Engineer: The target is a DUF4325 domain-containing protein from Bacteroidota: MIHLKVKDVIGTNLAVSTENGEKVYKEIEKNLNQGETVILDFYDISLIITAFLNAAIGSLFRDQKYTTKFLNENVLLKNIDSSDTQLFIEVINRAKEYFANKDFIDKNNQDSIYGKD

The starting binder is a nanobody: QVQLQESGGGLVQAGGSLKLSCTASGLAFRLYAMGWFRQIARKKREFVASIIIEDGTTNYLDSVKGRFIISRDDAKNTLYLQMNSLKPEDTAVYYCAAQDSDIIPINFDYMNYWGQGTQVTVSS

Backbone model:
Amino acid sequence: MIHLKVKDVIGTNLAVSTENGEKVYKEIEKNLNQGETVILDFYDISLIITAFLNAAIGSLFRDQKYTTKFLNENVLLKNIDSSDTQLFIEVINRAKEYFANKDFIDKNNQDSIYGKD
Amino acid sequence: QVQLQESGGGLVQAGGSLKLSCTASGLAFRLYAMGWFRQIARKKREFVASIIIEDGTTNYLDSVKGRFIISRDDAKNTLYLQMNSLKPEDTAVYYCAAQDSDIIPINFDYMNYWGQGTQVTVSS
Repeated sequence: MIHLKVKDVIGTNLAVSTENGEKVYKEIEKNLNQGETVILDFYDISLIITAFLNAAIGSLFRDQKYTTKFLNENVLLKNIDSSDTQLFIEVINRAKEYFANKDFIDKNNQDSIYGKD
Repeated sequence: QVQLQESGGGLVQAGGSLKLSCTASGLAFRLYAMGWFRQIARKKREFVASIIIEDGTTNYLDSVKGRFIISRDDAKNTLYLQMNSLKPEDTAVYYCAAQDSDIIPINFDYMNYWGQGTQVTVSS
């Protein structure tokens, strides 16, 4: 089991960029590929926005390299401020809904693949 | 282990109200969070509302904000969901859920403990 502090991975307490989200995604993926369970720790993160979360954790669902069950068993979240709960729910549910209904969504919402995830 | 029992479901006309109850029993001495989820026929279970036990912070699905009120009676170890201004699209099986840890699986609609569910049917 590997404990990843987001602040340490991105070097700032501001989780506000796609670039920093991608750094977190790569660290999660690296450790999962090594057979590790990951705790992603948001201690001392003062701001989180959608662009960061889409890149960091939404991408784990969108890439379809892992099942939802596998991710739920092997990626754990810690120190989520209660004020950020809705943001996490929205990002994760949208990522899961897109890939659970890919054929249907492809007919009705092509722009979401090329949009501002 | 924690056991959750829902009650208060039933049939109601659109625009009406229902109050769901969920009583927690068992060996869990300190819960971190409790919440309500619902499963509309042939769809995935979706988050409805949650409450953090220690500080009372609440969160709601956007489509129920202002209509649903989550609350808790700590003395009775009972969770409530007051559902007002009900719409036919609120028809679902409503599940009480609880989490005993601040370490949460990445899928935020995952809780450690689940009730059996109570049917809510809103007729037009």

Where do they meet?

Analyst: Numbering each chain sequentially, the binder's CDR3 pairs backbones with a target strand at Val75 and Leu77. Binder Ile106 and Phe108 settle against hydrophobic residues of that strand and nearby helices, while CDR2 reaches target Ser82. All structures and binding effects here are computed, not measured.

Engineer: With that design as the template, what does Glu54Lys/Ile106Leu/Tyr110Asp do?

Analyst: It underperforms in silico. In the template, binder Ile106 nestles among target Ile57, Phe61, Leu71, Val75 and Leu77, while binder Glu54 and Tyr110 make little or no contact. The variant cannot be placed reliably. Leucine's different branching may fit poorly, but no mutation is isolated.

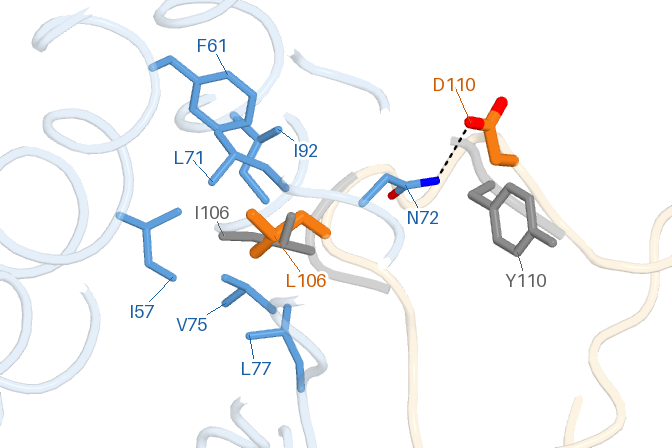
Ile106Leu and Tyr110Asp near target Phe61, Leu71 and Asn72, with old side chains gray, new ones orange and target residues blue. Throughout, dashed lines are the polar contacts of just the one model drawn; the discussion ignores those that don't recur across predictions.

Engineer: What about Asn107Ala, in CDR3?

Analyst: It is predicted to improve binding greatly and becomes the template. Alanine gives up asparagine's hydrogen bond to target Lys96, keeps the backbone bond to Asn72, and touches Phe61. Binder Asn59 also gains hydrogen bonds to target Thr85 and Gln86. A small nonpolar side chain probably lets the binder seat more closely.

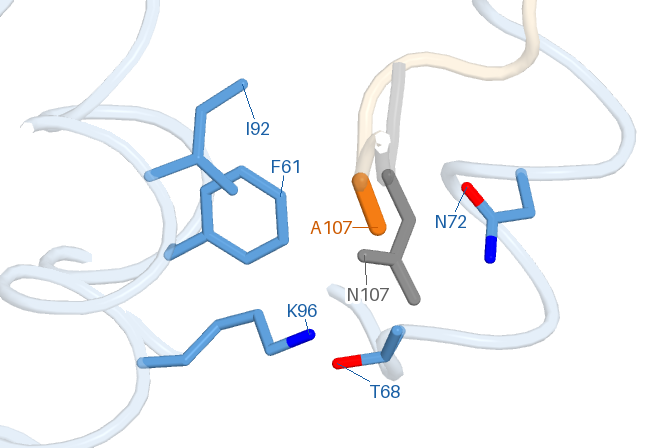
Asn107Ala with target Phe61, Asn72 and Lys96.

Engineer: And Thr57Val/Ile106Leu/Ala107Asn/Met111Tyr?

Analyst: The variant underperforms badly in silico, with no dependable binding mode. It restores the less favorable asparagine, alters Ile106 again, and removes the binder Thr57 hydroxyl that bonds to target Ser82. Binder Met111 has no lasting contact to lose. The CDR3 pair at 106 and 107 is a plausible cause.

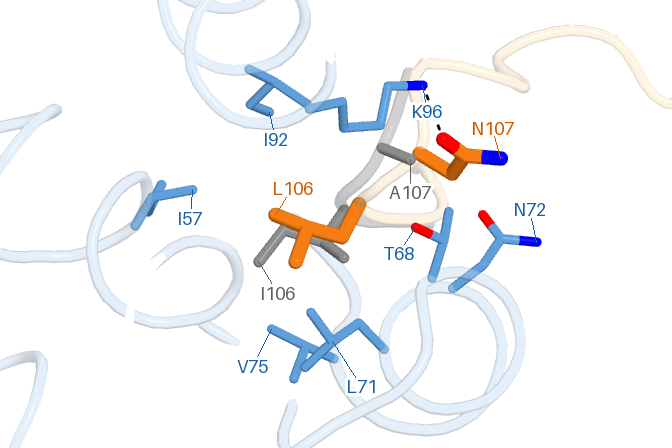
Ile106Leu and Ala107Asn with target Ile57, Leu71, Asn72 and Lys96.

Engineer: How does Thr57Val/Tyr110Asp/Met111Tyr fare?

Analyst: It outperforms the template in silico, and all three carry forward. Binder Val57 still rests on target Ser82, without the hydrogen bond. Binder Asp110 now meets target Asn72, Tyr111 stays clear, and Phe108 gains contact with target Ile92. The credit cannot be divided, but these mutations now look less responsible for the earlier setbacks.

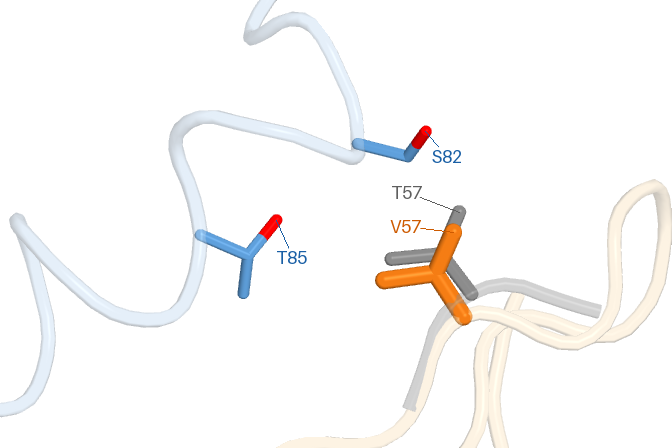
Thr57Val with target Ser82 and Thr85.

Engineer: What happens with Ser50Ala/Ile52Thr/Pro105Arg?

Analyst: Predicted binding is severely impaired, and the pose becomes uncertain. In the template's CDR2, Ser50 grazes target Ile89 and Ile52 leans on target Ser82. Binder Pro105 lies against target Asn72 and Leu76. Replacing its rigid ring with flexible arginine could loosen CDR3, though the CDR2 mutations may contribute.

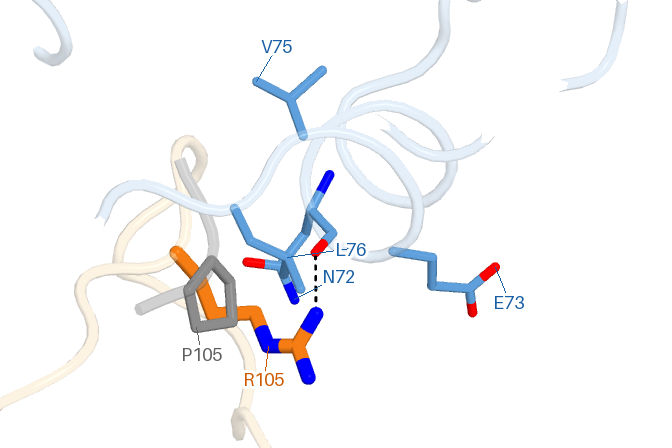
Pro105Arg with target Asn72, Val75 and Leu76.

Engineer: And Ile106Pro/Ala107Asp?

Analyst: This pair underperforms heavily in silico, leaving no credible placement. Binder Ile106 makes backbone hydrogen bonds to target Val75 and Asn72, and proline has no backbone NH to donate. Aspartate would put a charge beside target Phe61. Either could be costly.

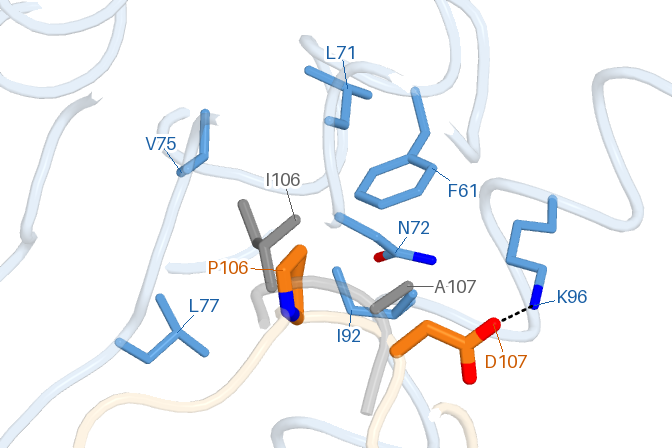
Ile106Pro and Ala107Asp with target Phe61, Asn72 and Val75.

Engineer: What does Ile52Val do alone?

Analyst: It is predicted to impair binding sharply. Valine, one carbon shorter, still touches target Ser82, but binder Asn59 loses contact with target Ile89. The longer isoleucine may support CDR2's position, although the contacts hardly explain so large a drop.

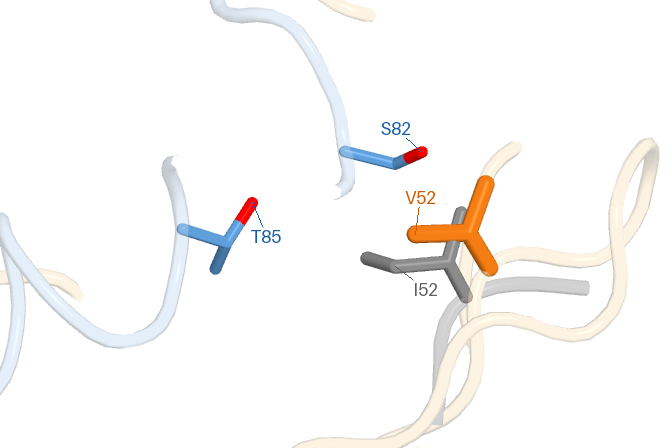
Ile52Val with target Ser82 and Thr85.

Engineer: How about Arg30Ser/Asn112Asp?

Analyst: The pair is predicted to improve binding and joins the template. Neither position, in CDR1 and CDR3 respectively, has a stable target contact before or after. Both mutations make the binder more negative, but the contacts offer no explanation.

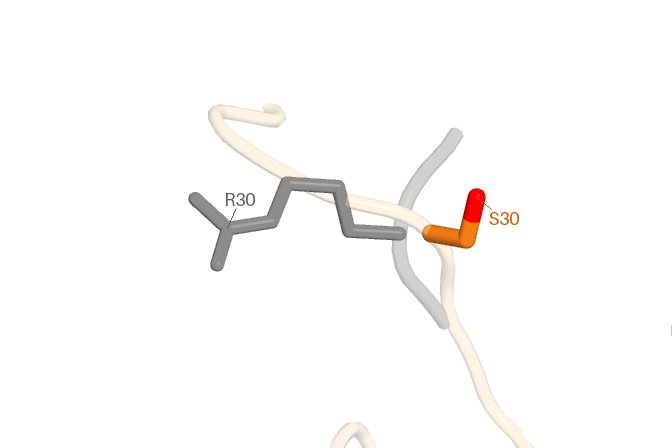
Arg30Ser, with no target residue near enough to draw.

Engineer: What comes of Pro105Gln?

Analyst: In silico it underperforms by a wide margin. Glutamine keeps the contact with target Asn72 but loses Leu76, and a new salt bridge between binder Asp62 and target Arg94 does not compensate. Proline probably supplies both nonpolar contact and a backbone shape suited to strand pairing.

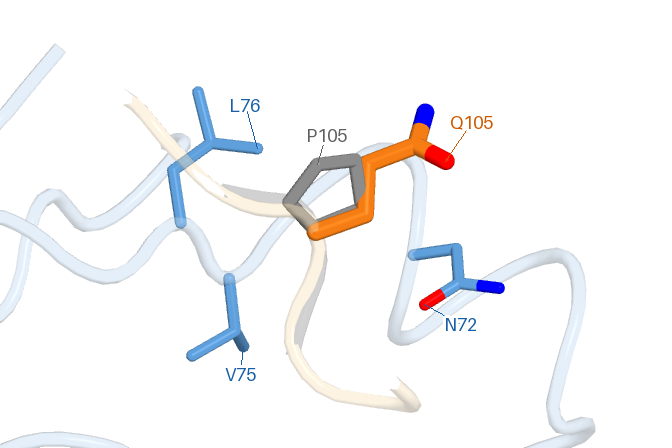
Pro105Gln with target Asn72, Val75 and Leu76.

Engineer: And Asp55Ile/Val57Leu, in CDR2?

Analyst: Binding is predicted to be strongly impaired. Isoleucine touches target Ser82 but cannot reproduce aspartate's hydrogen bond, while leucine moves from Ser82 to Gln86. Binder Phe47, Ile52 and Asn59 lose contacts with target Ile89, Ser82 and Thr85 respectively. Together, the greasier side chains seem to displace this face from a polar patch.

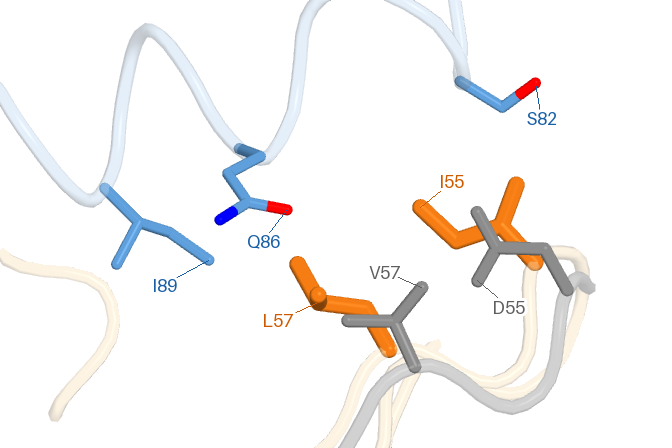
Val57Leu and Asp55Ile with target Ser82, Gln86 and Ile89, the old binder laid onto the new pose.

Engineer: What is the outcome of Asp102Arg/Pro105Tyr?

Analyst: It greatly underperforms the template in silico, and its position is unresolved. Binder Asp102 only brushes target Leu77, Lys78 and Asn79, but arginine would bring positive charge near that lysine. Losing Pro105 again fits the idea that its ring matters.

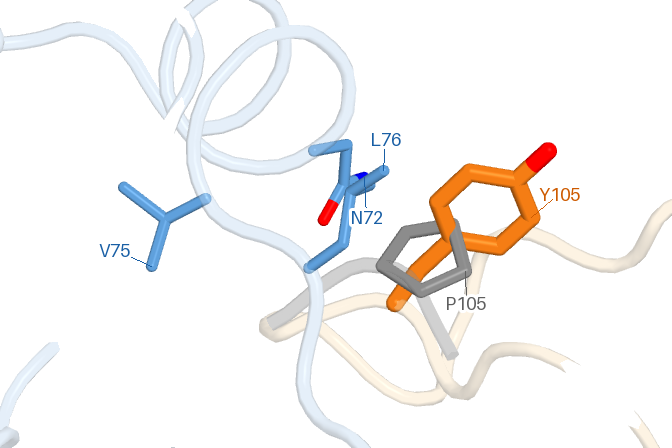
Pro105Tyr with target Asn72, Val75 and Leu76.

Engineer: And Asp102His/Ile104Trp/Ala107Val/Phe108Ser?

Analyst: The set is predicted to impair binding severely, with no trustworthy pose. Serine removes the binder's aromatic ring from among target Leu77, Ile80, Phe88, Ile89 and Ile92, probably leaving a hydrophobic gap. The other mutations remove a negative charge and add bulk near the paired strand, so the cause is not isolated.

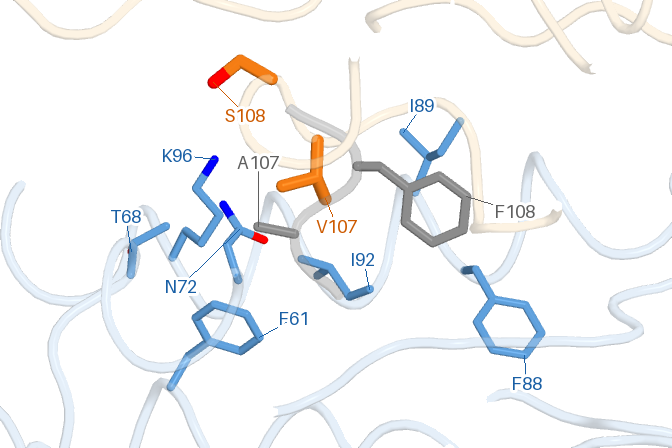
Phe108Ser and Ala107Val with target Phe61, Phe88 and Ile92, the variant laid onto the earlier design's pose.

Engineer: How does Tyr32Arg/Ile104Thr compare?

Analyst: It underperforms markedly in silico and finds no convincing placement. Binder Tyr32, in CDR1, skims target Ile80, and binder Ile104 pairs with target Leu77 through its backbone. Threonine could keep that bond, so these contacts leave the loss unexplained.

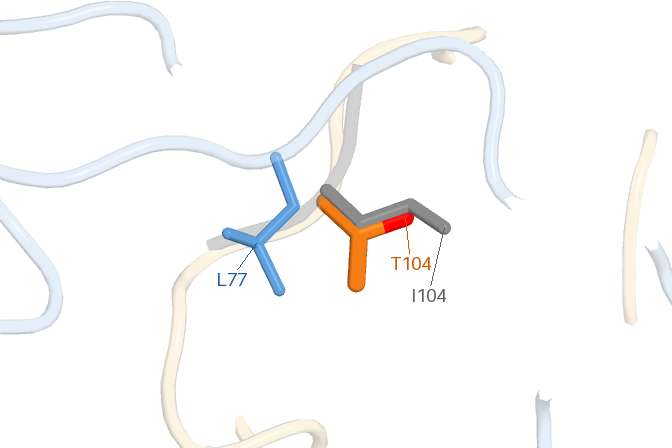
Ile104Thr with target Leu77.

Engineer: What about Ile53Thr?

Analyst: Predicted binding is much impaired. Neither side chain has a persistent target contact, yet binder Asn59 loses its packing against target Gln86 and Ile89. The isoleucine may help hold CDR2 in shape.

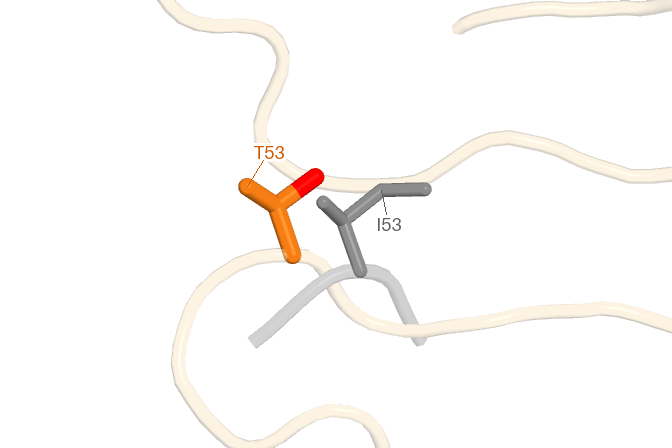
Ile53Thr, with no target residue within drawing range.

Engineer: And Asn59Ser/Ile104Val/Ala107Met?

Analyst: This combination underperforms substantially in silico, with no reliable arrangement. Binder Asn59 spans target Thr85, Gln86 and Ile89 and bonds to the Gln86 backbone, a reach serine may lack. Methionine could crowd target Phe61, while valine trims the residue paired with Leu77. Their effects cannot be separated.

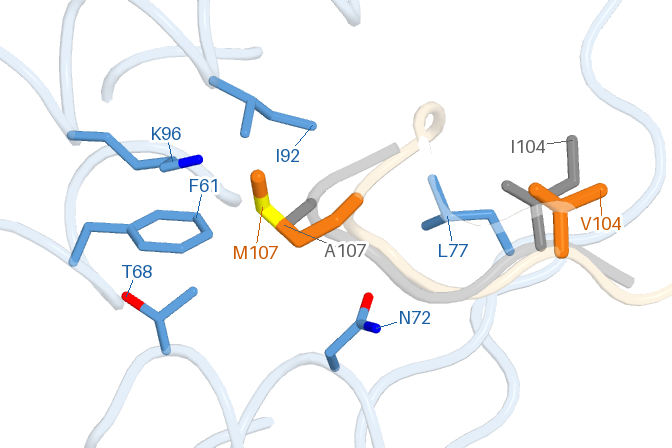
Ala107Met and Ile104Val with target Phe61, Asn72 and Leu77.

Engineer: What does Phe29Ser/Ala33Met/Glu54Lys/Phe108Tyr give?

Analyst: It outperforms the template in silico and replaces it. Binder positions 29, 33 and 54 have no sustained target contact either way. Tyr108 keeps target Leu77, Phe88 and Ile89, trading Ile80 and Ile92 for Thr85. Its hydroxyl may suit that polar edge, but no mutation earns sole credit. With Lys54 and Asp110 both now tolerated, Ile106Leu looks the likeliest source of the first round's loss.

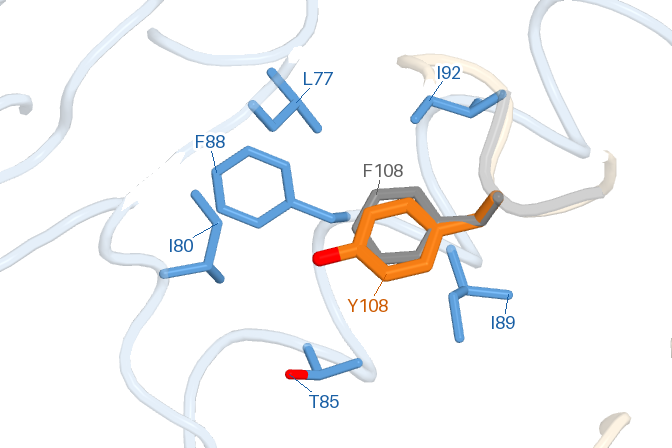
Phe108Tyr with target Leu77, Thr85, Phe88 and Ile89.

Engineer: Which design is best overall?

Analyst: That one, which far outperforms the start in silico and has a confidently predicted interface. It carries Phe29Ser/Arg30Ser/Ala33Met/Glu54Lys/Thr57Val/Asn107Ala/Phe108Tyr/Tyr110Asp/Met111Tyr/Asn112Asp.

Its sequence is: QVQLQESGGGLVQAGGSLKLSCTASGLASSLYMMGWFRQIARKKREFVASIIIKDGVTNYLDSVKGRFIISRDDAKNTLYLQMNSLKPEDTAVYYCAAQDSDIIPIAYDDYDYWGQGTQVTVSS

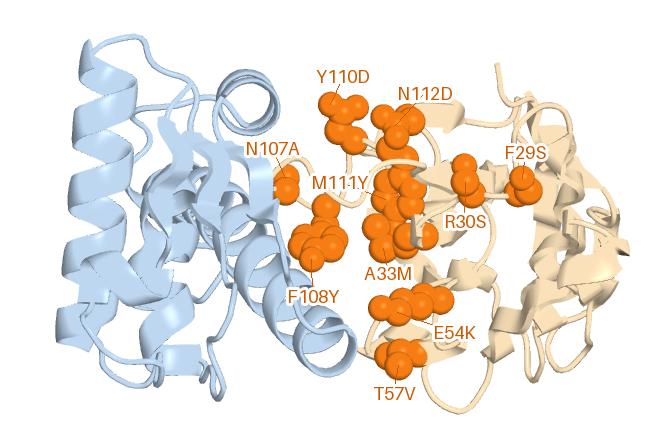
The final complex, with the target pale blue, the binder pale orange and side chains that differ from the start as orange spheres.

Engineer: So what does this target want from a binder?

Analyst: The predictions favor a CDR3 whose backbone pairs with target Val75 and Leu77. On the binder, that goes with proline at 105, isoleucine at 106 in the hydrophobic patch, small alanine at 107 beside target Phe61, and an aromatic ring at 108 against target Phe88 and Ile89. Binder Asp109 and Lys65 add salt bridges to target Lys96 and Glu90.

In CDR2, they favor Asp55 and Asn59 hydrogen bonding to target Ser82 and Gln86, with isoleucines kept at 52 and 53. They disfavor replacing Pro105 or shrinking those isoleucines. On less direct evidence from combined mutations, they also argue against altering Ile104 or Ile106, enlarging position 107, removing the ring at 108, or putting bulky hydrophobic residues at both 55 and 57.